# Fitting a helical minibinder to a DUF1795 protein

How can a pair of helices grip a surface where prolines, leucines and aromatic rings lie among polar amides? Covering the nonpolar groups is favorable, but any polar group stripped of water needs a new partner. That was the problem posed by this site on a DUF1795 domain-containing protein from Deinococcus.

The target sequence was: MKLALRRPLTPLMVALLALNAGGLAAAYKDAVNGFAVTPPPGWKQSTYPGTAVVFLTAPVDGFATNINVVVQPLPAGMTQAAYHTLSLKQIRTLVTDARILSTRAVTLGGVPGNSVVYTGRQGQFKLYFFSTYAVRGGRAFLVTTTTRQGSEAGAKPVNDAVVKSFQILR

The starting minibinder, 65 residues long, was: MIEEEIKELERIIKELKKEKKELEEARKKMPPEDVPIWKTVYYWLMGGLDYLEKKLKKLKKKKKK

The two are predicted to dock like this:
């Protein structure tokens, strides 16, 4: 029974954030999926099938740097270590020309998690990824920032701020 | 209990298969600039689904022993 329904988040809230540039940035809260996060300032917010939320820039040469949040159900007893092992296998198997640059134990939403920095390719796009994920309450919370190779220095601070702002609500 | 684990996995797999179909339908109408987001989500979902289906198969085999 769940949940990754395509629930439109309040478009009015997104518009108010864009119009109120001088005010306090409101947290993005998803009570259904159980998280909150601070949207990157100046980025557009969208909803795509399979994601809870996506934040993205305007496209440059056909590619928009983006941060997506995915929340997926997991069987009871799935540990962070097991999920991390699975995630590395998925990256190596499913990302074209995958190359894992680093992995690190981190905190996401106050819960033990992992981060993985990796590169790959989608058609002509040579891409750079920051994935941060944690398992809590029978769910995986996954935050992935994707940008072009060569743009990772600018994307990293935005990724880090979004990850730092992430809250797991239940 | 192995039977409860099997039922839990079947429920989750069914849910993920529904999401997979929704993503595949969305792909048909997706603007080119959104395809990279779709690919990241779809491939992560496919990997998770493959893992859980293999786990379910092992549990069903173990139950028959």
């Amino acid at each position: 029974m769940k949940l990754a329904l395509r629930r439109p988040l309040t478009p009015l809230m997104v518009a108010l954030l864009a119009l109120n540039a001088g005010g306090l940035a409101a947290a993005y809260k998803d009570a259904v999926n159980g998280f909150a996060v601070t949207p990157p300032p100046g980025w557009k917010q969208s909803t795509y099938p399979g994601t809870a939320v996506v934040f993205l820039t305007a496209p440059v040469d056909g590619f928009a740097t983006n941060i997506n949040v995915v929340v997926q159900p997991l069987p009871a007893g799935m540990t962070q270590a097991a999920y991390h092992t699975l995630s590395l296998k998925q990256i190596r198997t499913l990302v074209t020309d995958a190359r894992i640059l680093s992995t690190r134990a981190v905190t996401l939403g106050g819960v033990p998690g992992n981060s993985v920095v990796y590169t790959g390719r989608q058609g002509q796009f040579k891409l750079y990824f920051f994935s941060t994920y944690a398992v809590r309450g029978g769910r995986a919370f996954l935050v992935t920032t994707t940008t072009r190779q060569g743009s990772e220095a600018g994307a990293k601070p935005v990724n880090d701020a979004v990850v730092k702002s992430f809250q797991i609500l239940r | 209990m192995i039977e409860e684990e099997i039922k839990e996995l079947e429920r989750i797999i069914k849910e993920l298969k529904k999401e997979k179909k929704e993503l595949e339908e969305a792909r048909k109408k997706m603007p080119p600039e959104d395809v990279p987001i779709w690919k990241t989500v779809y491939y992560w979902l496919m990997g998770g689904l493959d893992y859980l289906e293999k786990k379910l198969k092992k549990l069903k085999k173990k139950k028959k022993k």

The structures and binding effects that follow, however plausible, were computed and not measured. Each variant made one replacement in the template, meaning the best design up to that point.

## 1. Ile12Ser

Relative to the template, Ile12Ser made the design a far poorer predicted binder. In the binder's first helix, Ile12 had rested against target Pro73, Leu74 and Pro75. With serine, no reliable binding arrangement emerged, suggesting that this nonpolar stretch needed more cover than a small polar group could offer.

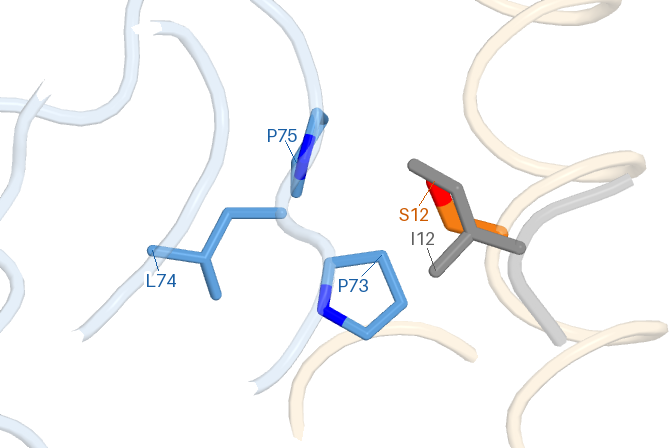
Ile12Ser beside target Pro73, Leu74 and Pro75, with the old side chain gray, the new one orange and target residues blue. Here and below, any dashes link polar atoms that lie close in one sampled model; the text goes by what most predictions agree on, which may be fewer bonds.

## 2. Pro36Gly

Applied to this binder, Pro36Gly was predicted to be detrimental. The proline, in the second helix, had touched target Phe63 and Phe125. Glycine instead made a backbone hydrogen bond to target Gln122, which apparently did not repay the loss of the ring's packing and rigidity.

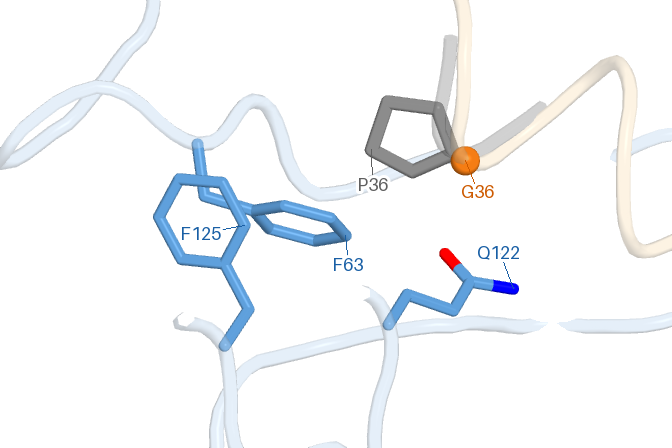
Pro36Gly with target Phe63, Gln122 and Phe125.

## 3. Lys39Arg

In comparison to the template, the binder carrying Lys39Arg showed essentially no change in predicted affinity. Both side chains reached from the second helix to target Gln122, and both are long and positive, which probably made them interchangeable. Lysine stayed.

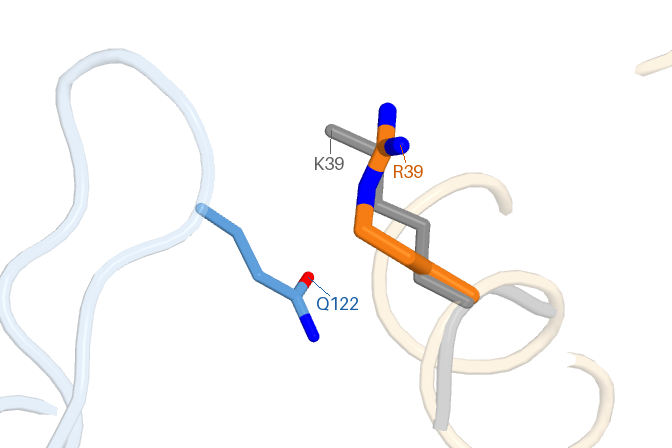
Lys39Arg beside target Gln122.

## 4. Ile37Gly

With Ile37Gly, predicted binding went up. This second-helix isoleucine had contacted target Tyr48, Val54 and Asn66, whereas glycine hydrogen-bonded to Tyr48 through its backbone. Binder Asp34 lost its own hydrogen bond to that tyrosine, but binder Leu23 and Met30 gained contact with it, and binder Glu22 reached target Pro49. Removing the side chain may have let the binder settle more closely around this target loop. This variant became the template.

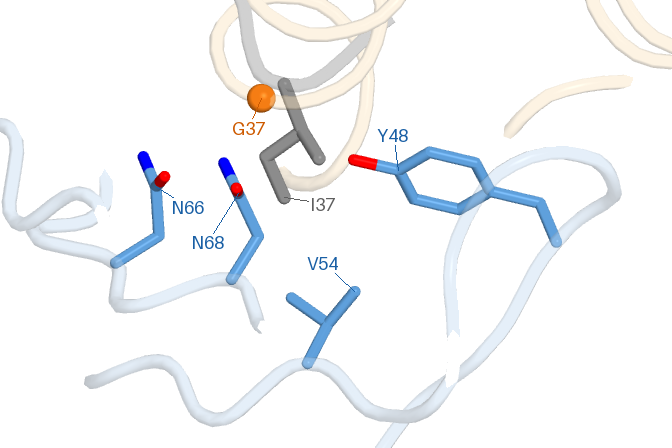
Ile37Gly among target Tyr48, Val54, Asn66 and Asn68.

## 5. Leu23Lys

Against the new template, Leu23Lys made a much poorer binder in the prediction. The first-helix leucine had covered target Tyr48 and Pro49, and with lysine the complex could not be modelled confidently. The likely cost was burying a charge against two rings.

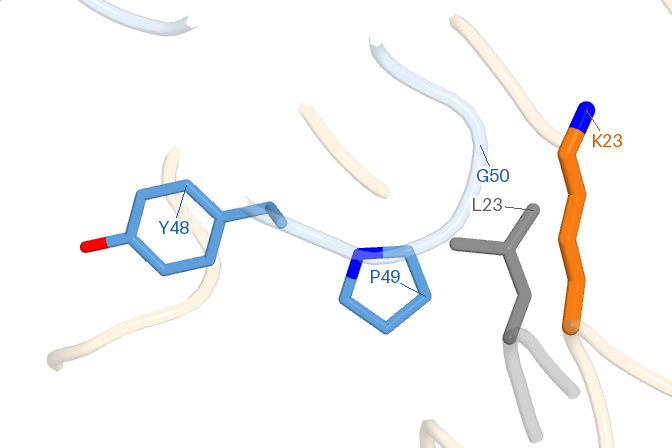
Leu23Lys near target Tyr48, Pro49 and Gly50.

## 6. Glu22Tyr

Glu22Tyr was predicted to be highly detrimental to binding. The glutamate, also in the first helix, had leaned on target Pro49, while the tyrosine variant had no dependable placement. Aromatic rings often pair well with proline, but here the glutamate's charge or flexibility may have mattered more.

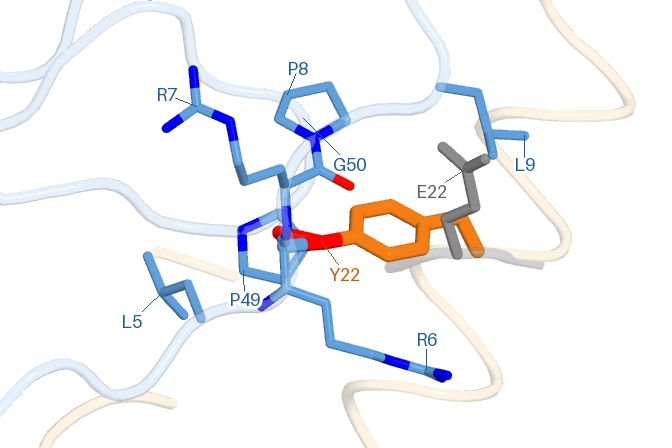
Glu22Tyr with target Pro49, Gly50 and the stretch from Leu5 to Leu9.

## 7. Glu8Ile

Compared with the template, the binder carrying Glu8Ile showed a large loss of computed affinity. Early in the first helix, Glu8 had touched target Pro75 and hydrogen-bonded to the backbone of target Ala76. Isoleucine kept no consistent contact, and its inability to make that bond plausibly explained the loss.

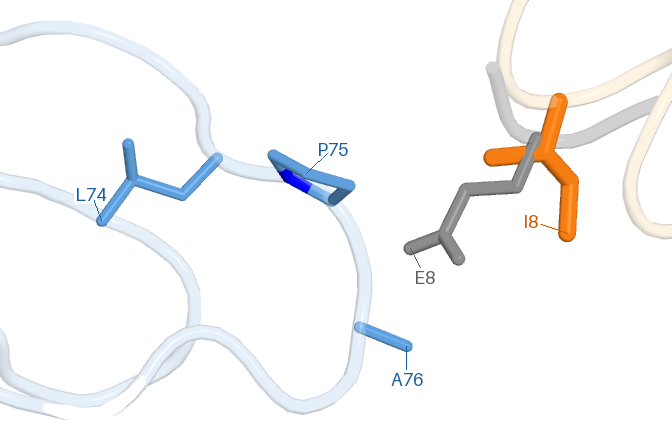
Glu8Ile beside target Leu74, Pro75 and Ala76.

## 8. Met30Ile

For Met30Ile, modelled binding went down sharply. Either residue, sitting in the binder's connecting loop, contacted target Tyr48. Nearby, binder Asp34 shifted from target Tyr48 to Leu56, and binder Glu33 picked up target Pro59. Branching may have reshaped the loop, but the contacts did not clearly explain so large a drop.

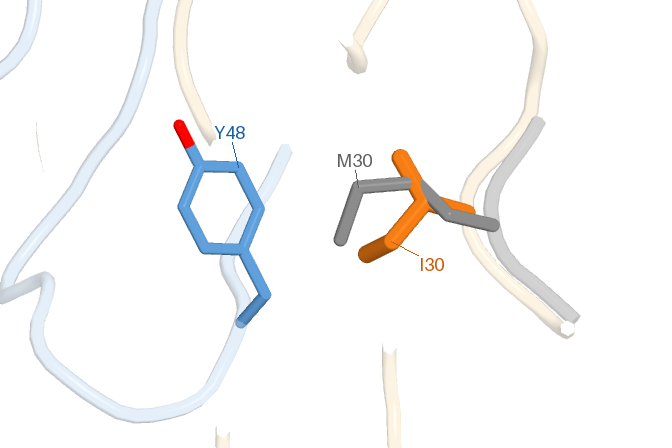
Met30Ile next to target Tyr48.

## 9. Glu22Pro

Relative to the template, Glu22Pro gave a far weaker predicted binder. Position 22 no longer held target Pro49, and binder Leu23 lost target Tyr48, although binder Met30 gained contact with Pro49. Proline lacks the backbone hydrogen that a helix relies on, so distortion may have compounded the removal of glutamate.

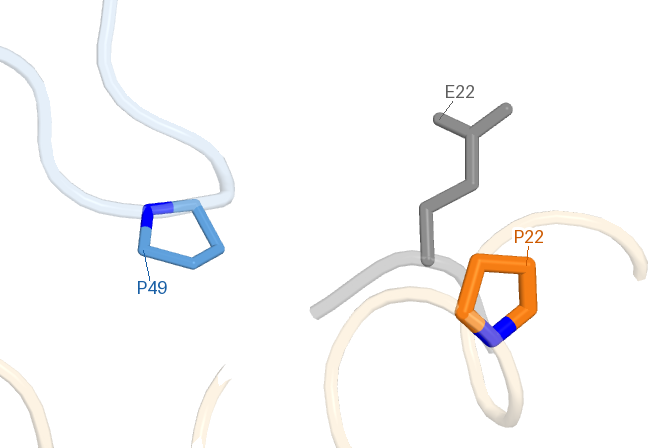
Glu22Pro beside target Pro49.

## 10. Glu15Trp

In this binder, Glu15Trp was expected to harm binding severely. The first-helix glutamate had only grazed target Pro73, whereas tryptophan lay against both Gln72 and Pro73. However, binder Leu16 lost Pro73, binder Glu33 lost target Leu56, and binder Pro36 lost a backbone hydrogen bond to target Gln122. The large ring seemed to win its contacts by displacing others.

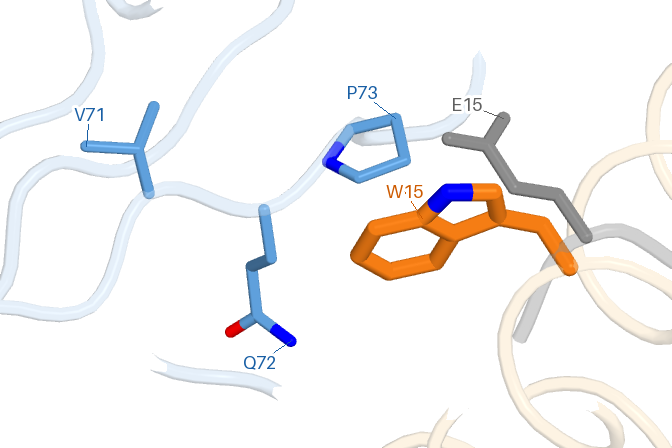
Glu15Trp with target Val71, Gln72 and Pro73.

## 11. Tyr51Phe

The binder carrying Tyr51Phe showed about the same predicted affinity as the template. Both rings extended from the second helix onto target Met78 and Leu86, so the hydroxyl appeared dispensable. Contacts around target Tyr48 and Leu56 were reshuffled without net benefit, and the template kept tyrosine.

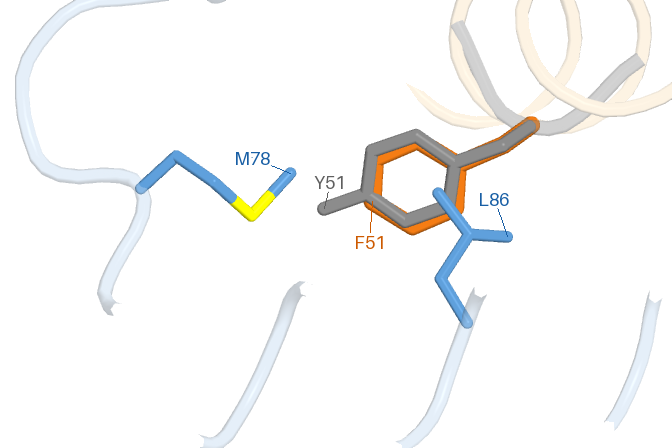
Tyr51Phe near target Met78 and Leu86.

## 12. Glu22Trp

With Glu22Trp, computed binding fell steeply. Where glutamate had met target Pro49, tryptophan left the binder without a convincing position on the target. As with tyrosine, extra aromatic surface seemed no substitute for a flexible, charged side chain.

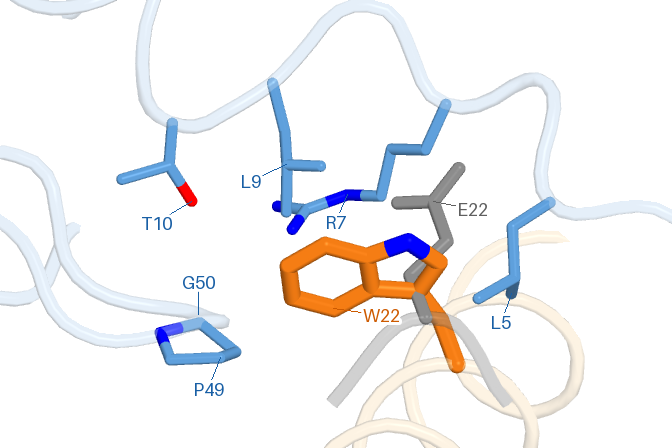
Glu22Trp with target Leu5, Arg7, Leu9, Thr10, Pro49 and Gly50.

## 13. Lys39Asp

Set against the template, Lys39Asp made a much poorer modelled binder. Aspartate still touched target Gln122, but binder Glu22 lost target Pro49, and binder Glu33 lost both its salt bridge to target Lys44 and its contact with Leu56. Since Gln122 adjoins Arg121 in the target, the reversed charge may have pulled the binder out of alignment, though the contacts did not establish this.

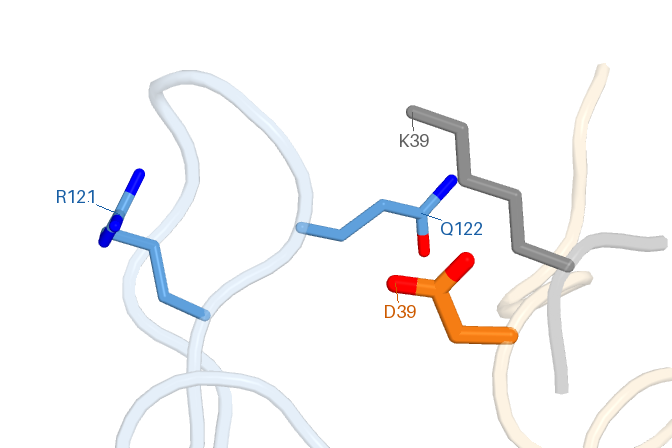
Lys39Asp beside target Arg121 and Gln122.

## 14. Trp44Ser

Trp44Ser was predicted to be very damaging to binding. From the second helix, tryptophan had spanned target Ser87, Gln90, Ile91 and Leu142, while serine merely brushed Gln90. Binder Ile12 also lost target Pro73, and binder Tyr43 lost target Leu94, suggesting that the large ring had anchored both helices.

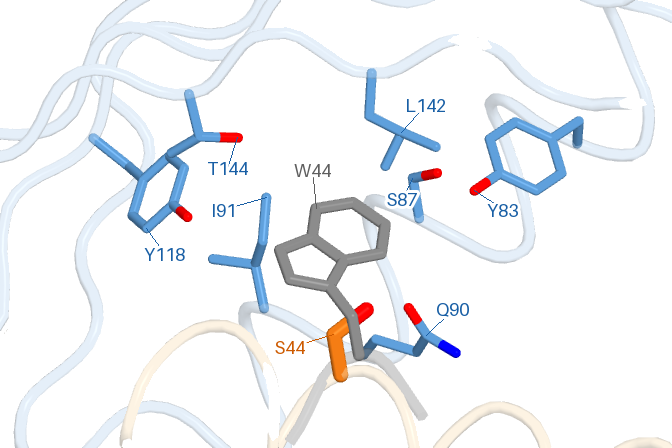
Trp44Ser among target residues including Ser87, Gln90, Ile91 and Leu142.

## 15. Glu22Val

In comparison to the template, the Glu22Val binder showed a large loss of predicted affinity. Valine preserved the contact with target Pro49, and binder Leu23 and Thr40 even gained target Gly50 and Thr144, respectively. The contacts did not explain this result, although touching Pro49 was evidently not enough.

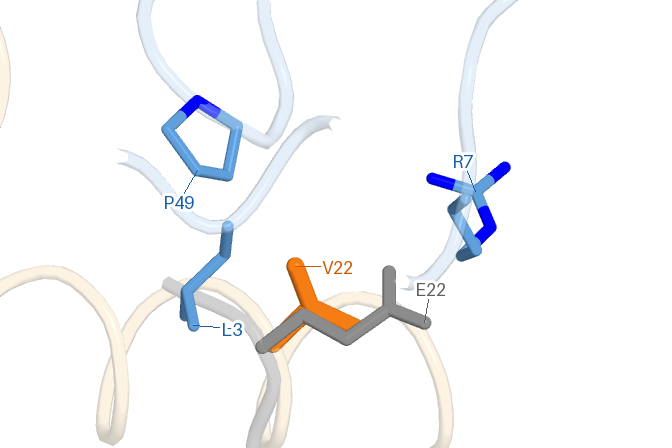
Glu22Val with target Leu3, Arg7 and Pro49.

## 16. Tyr43Asn

For Tyr43Asn, predicted binding rose. The second-helix tyrosine had rested on target Leu94, and asparagine kept that contact while adding a hydrogen bond to the leucine's backbone. Binder Thr40 gained target Thr144, although binder Glu33 lost its salt bridge to target Lys44. The short amide probably suited a backbone group that tyrosine was poorly placed to satisfy. This variant, carrying Ile37Gly/Tyr43Asn, became the template.

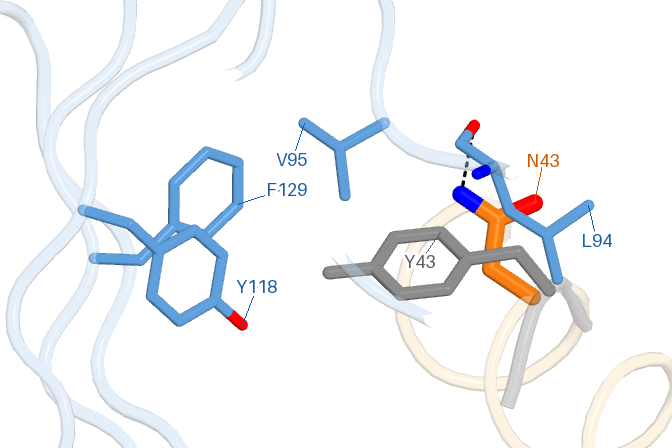
Tyr43Asn near target Leu94, Val95, Tyr118 and Phe129.

## 17. Gly48Met

Relative to that template, Gly48Met made an equivalent predicted binder. The second-helix glycine had scarcely reached target Gln90, whereas methionine contacted target Gln72, Leu74, Tyr83 and Leu86. Further contacts formed elsewhere, but binder Ile12 lost target Leu74 and binder Leu23 lost target Pro49. Gains and losses may have cancelled, and glycine stayed.

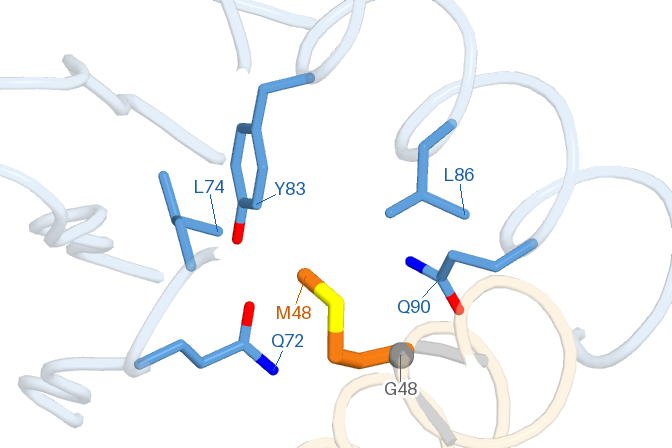
Gly48Met among target Gln72, Leu74, Tyr83, Leu86 and Gln90.

## 18. Gly37Trp

Applied to the template, Gly37Trp was predicted to be strongly detrimental. Glycine had offered its backbone to target Tyr48, and with tryptophan no trustworthy complex emerged. Glycine thus outperformed both isoleucine and tryptophan here, consistent with a position that had little room to spare.

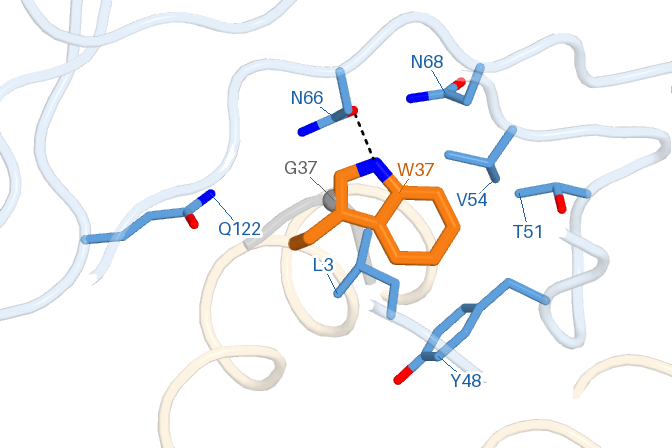
Gly37Trp with target residues including Tyr48, Thr51, Val54, Asn66 and Asn68.

## What this target asked of a binder

The best design carried Ile37Gly/Tyr43Asn. Its interface was modelled with confidence, and it was predicted to bind far better than the starting design.

Its sequence was: MIEEEIKELERIIKELKKEKKELEEARKKMPPEDVPGWKTVYNWLMGGLDYLEKKLKKLKKKKKK

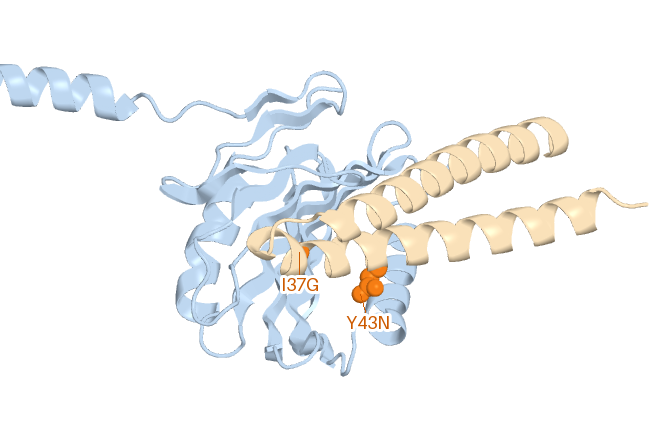
The whole final complex, with the target pale blue, the binder pale orange and the Ile37Gly/Tyr43Asn replacements as orange spheres.

The predictions favored nonpolar anchors in three places: binder Ile12 on target Pro73 to Pro75, binder Leu23 on target Tyr48 and Pro49, and the large ring of binder Trp44 against target Ser87, Gln90 and Leu142. Around these, they favored hydrogen bonds involving backbone, linking binder Glu8 to target Ala76, binder Gly37 to target Tyr48, and binder Asn43 to target Leu94.

Elsewhere in the binder, they preferred glutamate at 22 to every alternative tried, along with methionine at 30, proline at 36 and a long, positive side chain at 39. Position 51 accepted tyrosine or phenylalanine, and position 48 accepted glycine or methionine.

They argued against polar replacements at the anchors, bulk at binder positions 15 and 37, and aspartate at 39. Extra contact alone did not reliably raise predicted affinity: both improvements came with a smaller residue that made a new hydrogen bond to the target.